Client: The target is a SUF system NifU family Fe-S cluster assembly protein from a Chloroflexota bacterium. The site spans cysteine-bearing loops, a proline-rich loop and neighbouring helices and strands.

Target: MDNLYRDFILEHYRTPHNKGHLDPHDLEFADSNPTCGDEMSMTIQLDESREHIADVAFDGRGCAISQASASILTDDLRGKSLDAIKAMDPKELLDELGVPIGPARLKCALLSYKVLQGAVRGSEVAWPKEAEAVAGA

Starting antibody Fv: VH: QVQLQESGPGLVKPSETLSLTCTVSGYSISNGFTWNWIRQPFGKGLEWMGYISYDGSTKFNPSLKNRVTISRDTSKNQFSLKLSSVTAADTAVYYCARLSHYPESHYWGQGTTVTVSS VL: DIQMTQSPSSLSASVGDRVTITCRASQDISYDLNWYQQKPGKAPKLLIYYTDLLQSGVPSRFSGSGSGTDYTFTISSLQPEDIATYFCQQDWSYPLTFGGGTKLEIK

Structure prediction before any mutation:
Amino acid sequence: MDNLYRDFILEHYRTPHNKGHLDPHDLEFADSNPTCGDEMSMTIQLDESREHIADVAFDGRGCAISQASASILTDDLRGKSLDAIKAMDPKELLDELGVPIGPARLKCALLSYKVLQGAVRGSEVAWPKEAEAVAGA
Amino acid sequence: QVQLQESGPGLVKPSETLSLTCTVSGYSISNGFTWNWIRQPFGKGLEWMGYISYDGSTKFNPSLKNRVTISRDTSKNQFSLKLSSVTAADTAVYYCARLSHYPESHYWGQGTTVTVSS
Amino acid sequence: DIQMTQSPSSLSASVGDRVTITCRASQDISYDLNWYQQKPGKAPKLLIYYTDLLQSGVPSRFSGSGSGTDYTFTISSLQPEDIATYFCQQDWSYPLTFGGGTKLEIK
Repeated sequence: MDNLYRDFILEHYRTPHNKGHLDPHDLEFADSNPTCGDEMSMTIQLDESREHIADVAFDGRGCAISQASASILTDDLRGKSLDAIKAMDPKELLDELGVPIGPARLKCALLSYKVLQGAVRGSEVAWPKEAEAVAGA
Repeated sequence: QVQLQESGPGLVKPSETLSLTCTVSGYSISNGFTWNWIRQPFGKGLEWMGYISYDGSTKFNPSLKNRVTISRDTSKNQFSLKLSSVTAADTAVYYCARLSHYPESHYWGQGTTVTVSS
Repeated sequence: DIQMTQSPSSLSASVGDRVTITCRASQDISYDLNWYQQKPGKAPKLLIYYTDLLQSGVPSRFSGSGSGTDYTFTISSLQPEDIATYFCQQDWSYPLTFGGGTKLEIK
């Protein structure tokens, strides 16, 4: 694996994109990964149709992977419909990180996805199966 | 301020069960994290023995061949190690620890020495 | 299980020297590598996590690097208080495993 992908993760960790809190906001959710002590929230502004994301922010604390994942994920959201977000494959987020994620860190990597799904759906969602210790093929 | 402190007998006879308790202050063990036991034979490296998670689930090092049990008493904010059928090879310093991947989450006890001898 | 092979097992250096310790994993651990310092009679102290991120309060003379299976810990200018044993540790998967340690002495 090339250090360029590692530098991408570190850039998003050290200088996170979209970190903060939107006020006012249309959607909000907070969740955690208690095993690692990660905590995260997201605030979302919708466009006038209330069908698309106009702006997004995340806040929280946690390991380098959880923070970088949130920064990377939230860079991709503006303009997407809520239906596209609900249909999002969590493997796409894992692929965007550009480095393999070990079984001990899968929840770190996917907490941002879980929080986003909670925000869009209006309630807590289950961990995606990709967050389990056994990675898919 | 999170603190972990090991306690238990310092001497255990061969073939018996080693039993240690970790008392945690400053954080409820049922609220988060994994609560780990790690040991270090004198002059050697560290060996992760297992954990009990905030939700009561456990995971053990397969190298210990099912000799290890970890349990908790949430009312006392304690978690405990039992290691059965001990031999001289189990003589070590035993640490309890809260391990994590982000700054300021890592806490280790001071360690307690257990000697296995007749 | 992921075996961690650490070298050298002991090292003697002078104050001001650059010190390098290496750690090799039996499989790719994709940056999931930590470094600990352990002084005599004390519990290990985390210095570096995720290959090269310094724990709060750790002096900048300590650094880490590496990828895949091969990782390096460096002290850029050795100080007298750096006498300790140093361990690498992977947290890619359970069981968590540690390197055998490097005892660092100052001559």

Consultant: All structures and binding effects here are computed, not measured. H: and L: mark the antibody's heavy and light chains, each numbered sequentially; unprefixed residues are the target's. Each mutant builds on the running best, initially this Fv, and is compared with it.

Client: What about H:phenylalanine 33 to tryptophan, L:aspartate 32 to serine and L:serine 93 to leucine?

Consultant: Predicted affinity decreases sharply. Originally H:Phe33 rests against Cys36 and Gly37, L:Asp32 forms a salt bridge with Arg105, and L:Ser93 touches Pro103. The mutant cannot be placed reliably, so its contacts are unknown.

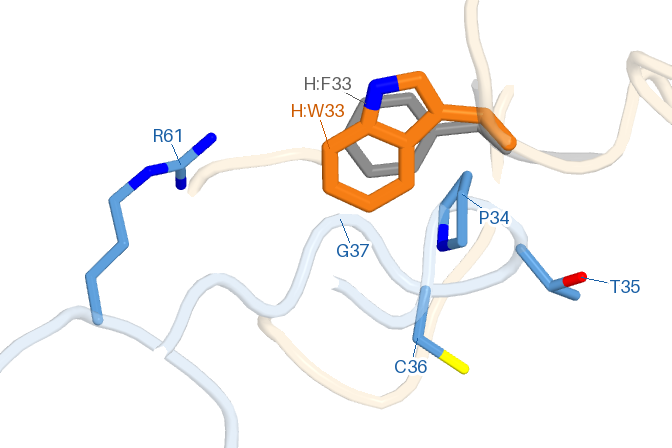
H:phenylalanine 33 to tryptophan near Pro34 and Cys36, with the old side chain gray, the new orange and the target blue. Only one of the repeated predictions is pictured each time, with dashes for its possible hydrogen bonds; the discussion ignores those that don't recur across predictions.

Client: L:serine 30 to isoleucine, L:tyrosine 50 to glutamine and L:threonine 51 to tryptophan?

Consultant: That is a far poorer predicted binder. L:Ile30 loses serine's hydrogen bond to Pro100, and L:Gln50 gives up packing against Arg6, Ile65 and Arg105. Bulky L:Trp51 reaches Leu10 and Arg14, and the antibody shifts position.

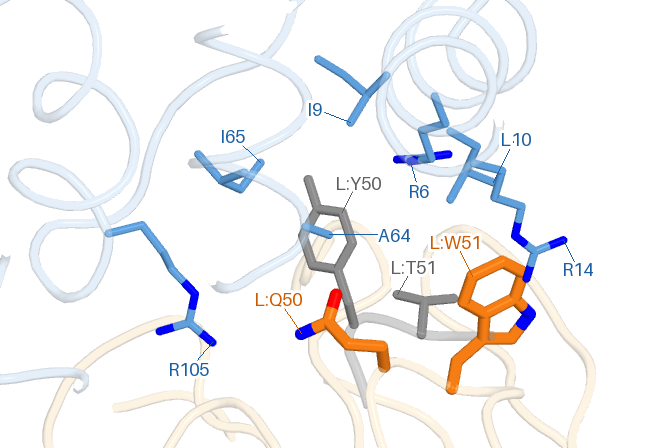
L:tyrosine 50 to glutamine and L:threonine 51 to tryptophan, near Arg6 and Leu10.

Client: L:tyrosine 31 to glutamine with L:threonine 51 to valine?

Consultant: The pair is expected to hurt. L:Gln31 keeps the Arg6 contact and adds a hydrogen bond, while L:Val51 still only grazes Arg6. L:Ser30 loses packing against Pro100, but the contacts offer no clear explanation.

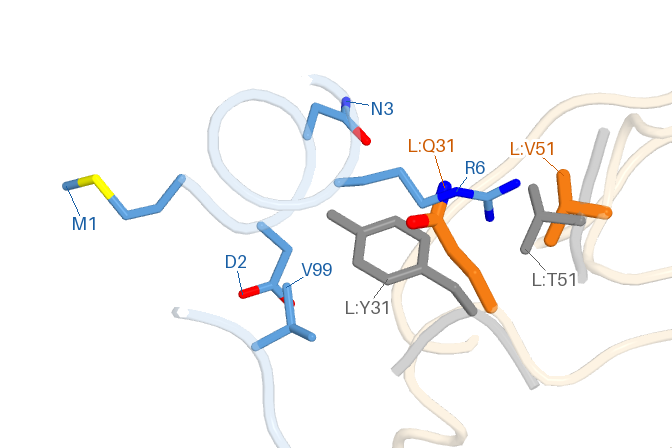
L:tyrosine 31 to glutamine and L:threonine 51 to valine, near Arg6.

Client: H:tyrosine 54 to arginine with L:tyrosine 31 to lysine?

Consultant: Predicted affinity decreases greatly. H:Tyr54 covers Pro34 and Thr35, and L:Tyr31 lies against Arg6. Lysine might repel that arginine, but no dependable model of this complex emerges.

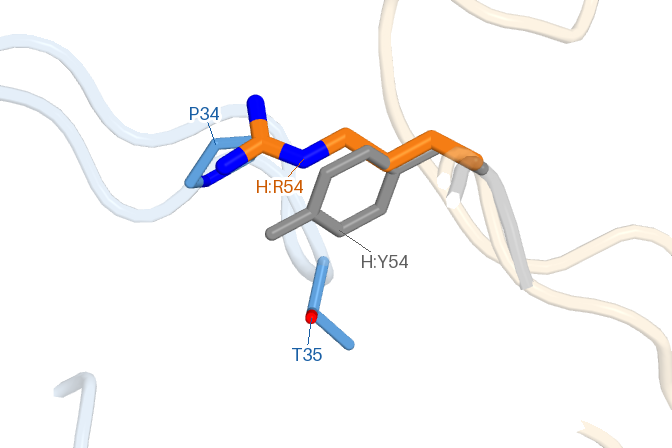
H:tyrosine 54 to arginine, overlaid on the earlier pose beside Pro34 and Thr35.

Client: H:phenylalanine 33 to leucine with H:serine 100 to tyrosine?

Consultant: This mutant is a poorer predicted binder. H:Leu33 keeps the backbone hydrogen bond with Pro34 but loses the ring's packing against Cys36 and Gly37. H:Tyr100 trades a hydrogen bond to Cys36 for packing.

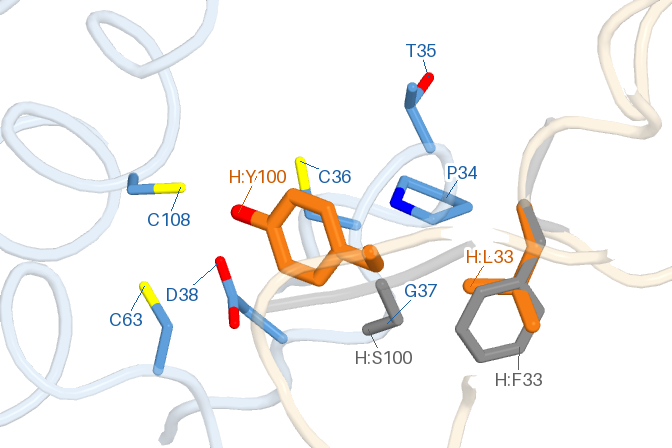
H:phenylalanine 33 to leucine and H:serine 100 to tyrosine, around Cys36.

Client: L:aspartate 32 to glutamate with L:tyrosine 50 to isoleucine?

Consultant: They are expected to hurt badly. The longer acid touches Arg105 without the salt bridge, and L:Ile50 loses packing against Arg6, Ile65 and Arg105, perhaps for lack of a broad ring.

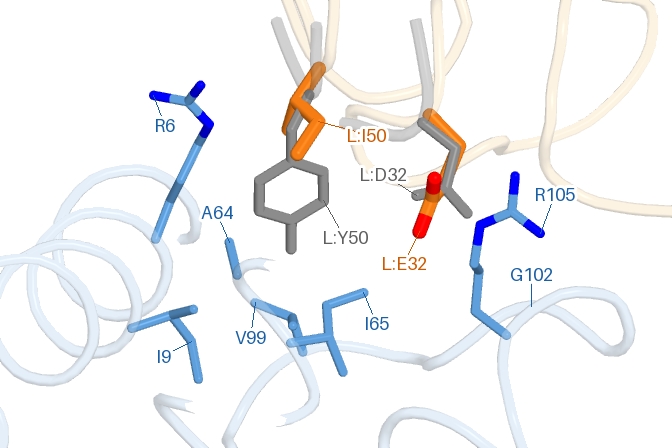
L:tyrosine 50 to isoleucine and L:aspartate 32 to glutamate, near Ile65 and Arg105.

Client: H:glycine 32 to tyrosine with L:aspartate 52 to glutamine?

Consultant: Predicted affinity increases, making this the running best. Where glycine hardly reaches Pro34, H:Tyr32 in CDR-H1 spreads over Ser32, Pro34 and Gly37 and hydrogen-bonds to Glu39, plausibly filling unused space. L:Gln52 exchanges an Arg6 salt bridge for contact with Leu10, while L:Tyr50 gains packing against Ile9, Leu10 and Ala64. Either edit could be responsible.

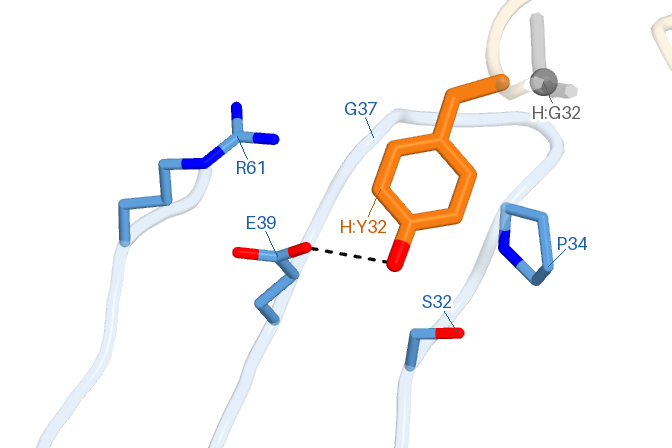
H:glycine 32 to tyrosine, near Ser32, Pro34 and Glu39.

Client: H:tyrosine 102 to arginine with L:tryptophan 92 to tyrosine?

Consultant: This is a better predicted binder, and both edits carry forward. H:Arg102 in CDR-H3 keeps the hydrogen bond to Gly37 and adds a salt bridge with Asp38, which may offset the like charge of nearby Arg61. L:Tyr92 preserves most of tryptophan's loop contacts, and L:Asp91 gains a salt bridge with Arg105.

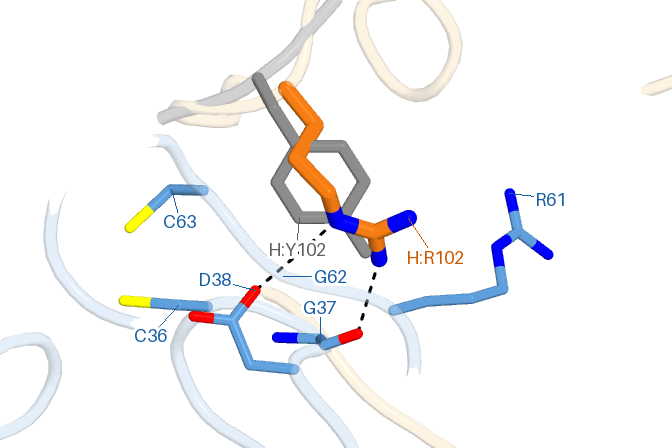
H:tyrosine 102 to arginine, near Asp38 and Arg61.

Client: H:tyrosine 32 to valine with H:serine 100 to methionine?

Consultant: Predicted affinity decreases steeply. Of tyrosine's partners, the smaller H:Val32 retains only Pro34, and H:Arg102 loses its Asp38 bridge. Closer contact between H:Met100 and Cys36 apparently cannot compensate.

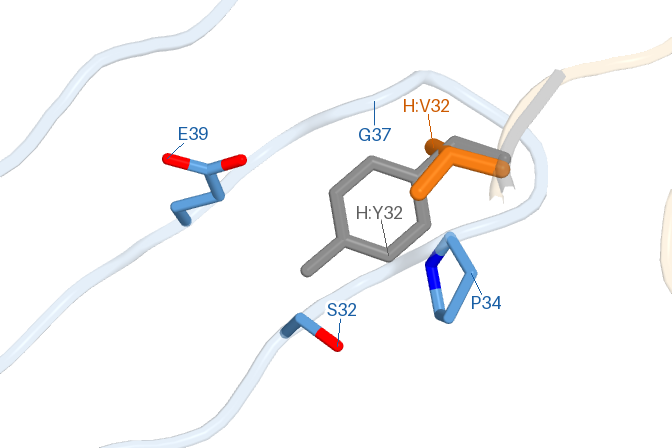
H:tyrosine 32 to valine, near Pro34 and Glu39.

Client: L:aspartate 32 to glutamate with L:tyrosine 92 to leucine?

Consultant: The result is a much poorer predicted binder. Glutamate keeps the Arg105 bridge this time, but L:Leu92 loses Ile101, Pro103 and the backbone hydrogen bond with Ala104. The Asp38 bridge also disappears.

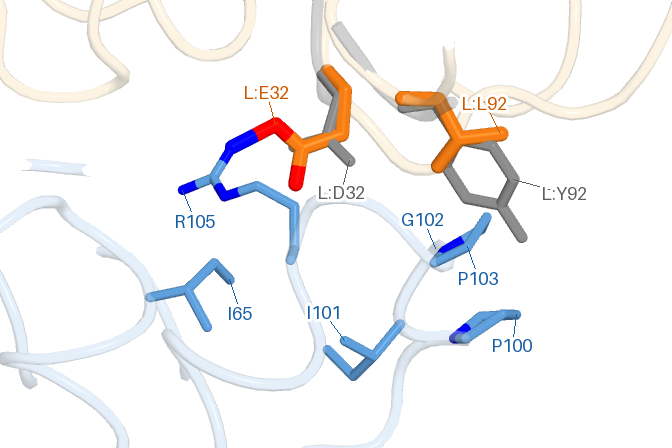
L:tyrosine 92 to leucine and L:aspartate 32 to glutamate, near Pro103 and Arg105.

Client: H:histidine 101 to phenylalanine, L:glutamine 52 to aspartate and L:serine 93 to aspartate?

Consultant: Predicted affinity is about unchanged, so the running best stands. H:Phe101 loses histidine's hydrogen bond to Arg105 but adds Ala104 and Cys108 contacts. L:Asp52 trades Leu10 for the Arg6 bridge, L:Tyr50 loses Ile9 and Ala64, and L:Asp93 still touches Pro103. Gains and losses may cancel.

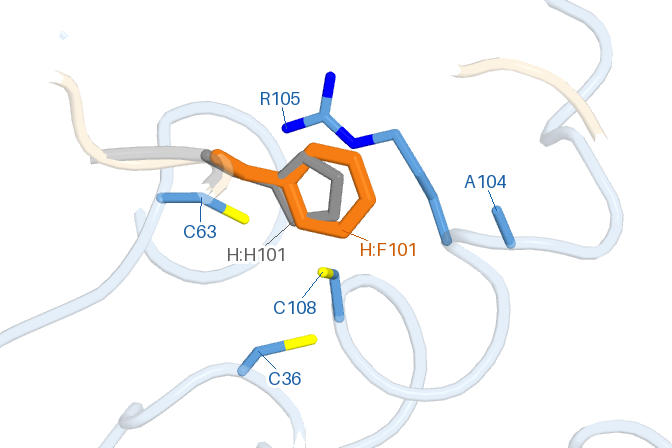
H:histidine 101 to phenylalanine, near Cys36, Arg105 and Cys108.

Client: H:serine 53 to phenylalanine, L:tyrosine 31 to phenylalanine and L:tyrosine 92 to arginine?

Consultant: Together they are expected to hurt severely. H:Phe53 gains packing against Pro34 and Thr35, and L:Phe31 against Arg6. However, L:Arg92 loses Ile101 and Pro103, and hydrogen-bonds to Pro100 while L:Ser30 lets go of it. A flat ring may suit this loop better than a flexible chain.

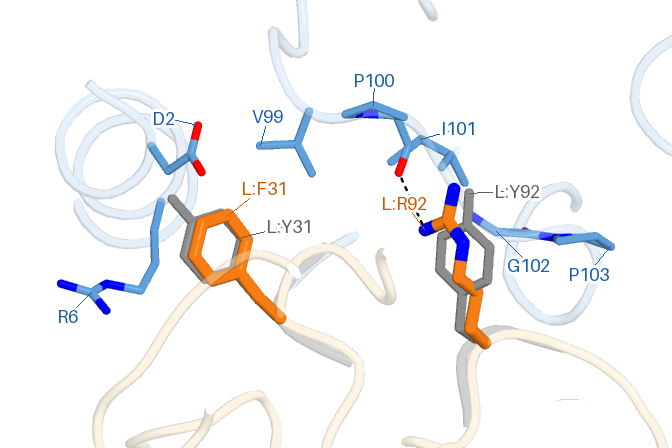
L:tyrosine 92 to arginine and L:tyrosine 31 to phenylalanine, near Val99 through Pro103.

Client: H:histidine 101 to phenylalanine, L:serine 93 to aspartate and L:leucine 96 to phenylalanine?

Consultant: This combination is expected to help and becomes the running best. H:Phe101 again adds Ala104 and Cys108, and L:Asp93 keeps Pro103. In CDR-L3, L:Phe96 reaches Ala104, where leucine makes no lasting contact. Both rings plausibly suit this nonpolar patch. The earlier H:Phe101 mutant differs at both L:52 and L:96, so neither position earns sole credit.

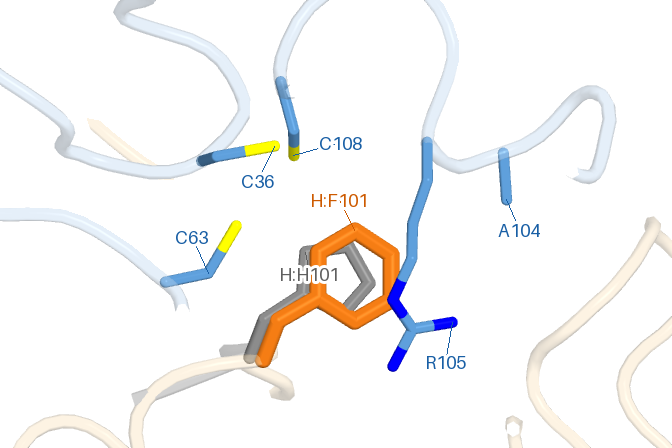
H:histidine 101 to phenylalanine, near Ala104 and Cys108.

Client: H:tyrosine 32 to lysine with L:aspartate 93 to leucine?

Consultant: Predicted affinity decreases. H:Lys32 forms a salt bridge with Glu39 but loses packing against it and Ser32, suggesting that coverage matters more than charge here. L:Leu93 still touches Pro103, though it may also contribute.

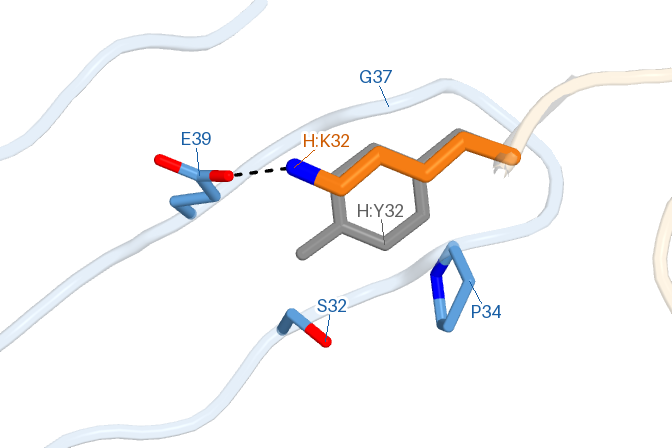
H:tyrosine 32 to lysine, near Ser32 and Glu39.

Client: H:phenylalanine 33 to aspartate with L:serine 30 to isoleucine?

Consultant: That gives a far poorer predicted binder. H:Asp33 loses packing against Cys36 and Gly37, and L:Ile30 has no hydroxyl to bond with Pro100's backbone. H:Arg102 also loses its Asp38 bridge.

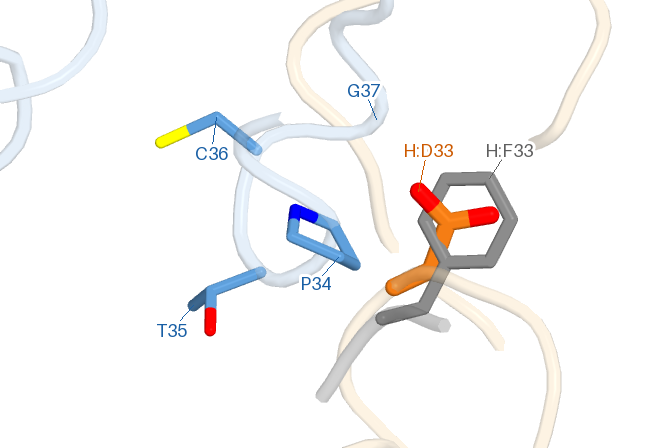
H:phenylalanine 33 to aspartate, near Cys36 and Gly37.

Client: H:serine 53 to aspartate with L:aspartate 91 to serine?

Consultant: Predicted affinity holds roughly steady, and neither edit is kept. L:Ser91 gives up the salt bridge and hydrogen bond with Arg105, possibly balanced by a new hydrogen bond from H:Asp53 to Thr35.

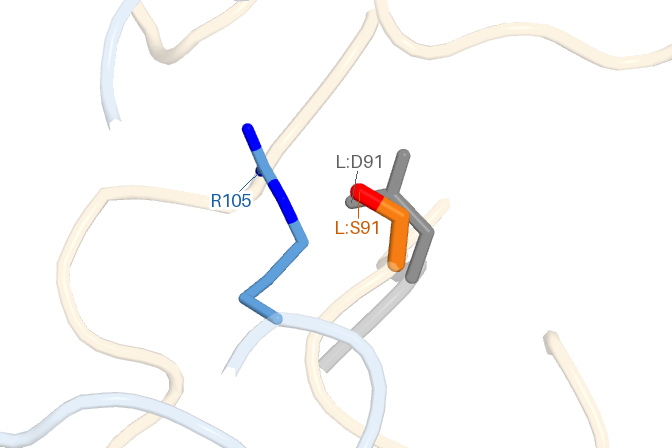
L:aspartate 91 to serine, beside Arg105.

Client: Which design is best overall?

Consultant: The one carrying H:Tyr32, H:Phe101, H:Arg102, L:Gln52, L:Tyr92, L:Asp93 and L:Phe96. It is a far better predicted binder than the start, with a confidently modelled interface.

Its sequence: VH: QVQLQESGPGLVKPSETLSLTCTVSGYSISNYFTWNWIRQPFGKGLEWMGYISYDGSTKFNPSLKNRVTISRDTSKNQFSLKLSSVTAADTAVYYCARLSFRPESHYWGQGTTVTVSS VL: DIQMTQSPSSLSASVGDRVTITCRASQDISYDLNWYQQKPGKAPKLLIYYTQLLQSGVPSRFSGSGSGTDYTFTISSLQPEDIATYFCQQDYDYPFTFGGGTKLEIK

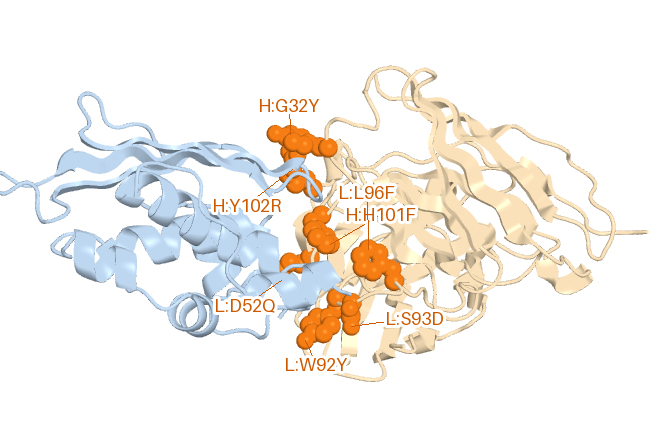
The final complex, with the target pale blue, the binder pale orange and changed side chains as orange spheres.

Client: What does this target want from a binder?

Consultant: The predictions favor aromatic rings over its loops: H:Tyr32 and H:Phe33 around Pro34 and Gly37, H:Phe101 and L:Phe96 at Ala104, and L:Tyr92 along Gly102 and Pro103. Another ring, L:Tyr50, covers the helix at Ile9 and Leu10. They also favor well-placed polar partners: H:Arg102 for Asp38, L:Asp32 for Arg105 and the L:Ser30 hydroxyl for Pro100's backbone.

Because the edits come in groups, these preferences are inferences. The predictions argue against nonaromatic replacements at H:32, H:33, L:50 and L:92, against isoleucine at L:30, and against assuming that a bigger ring or an extra salt bridge always helps.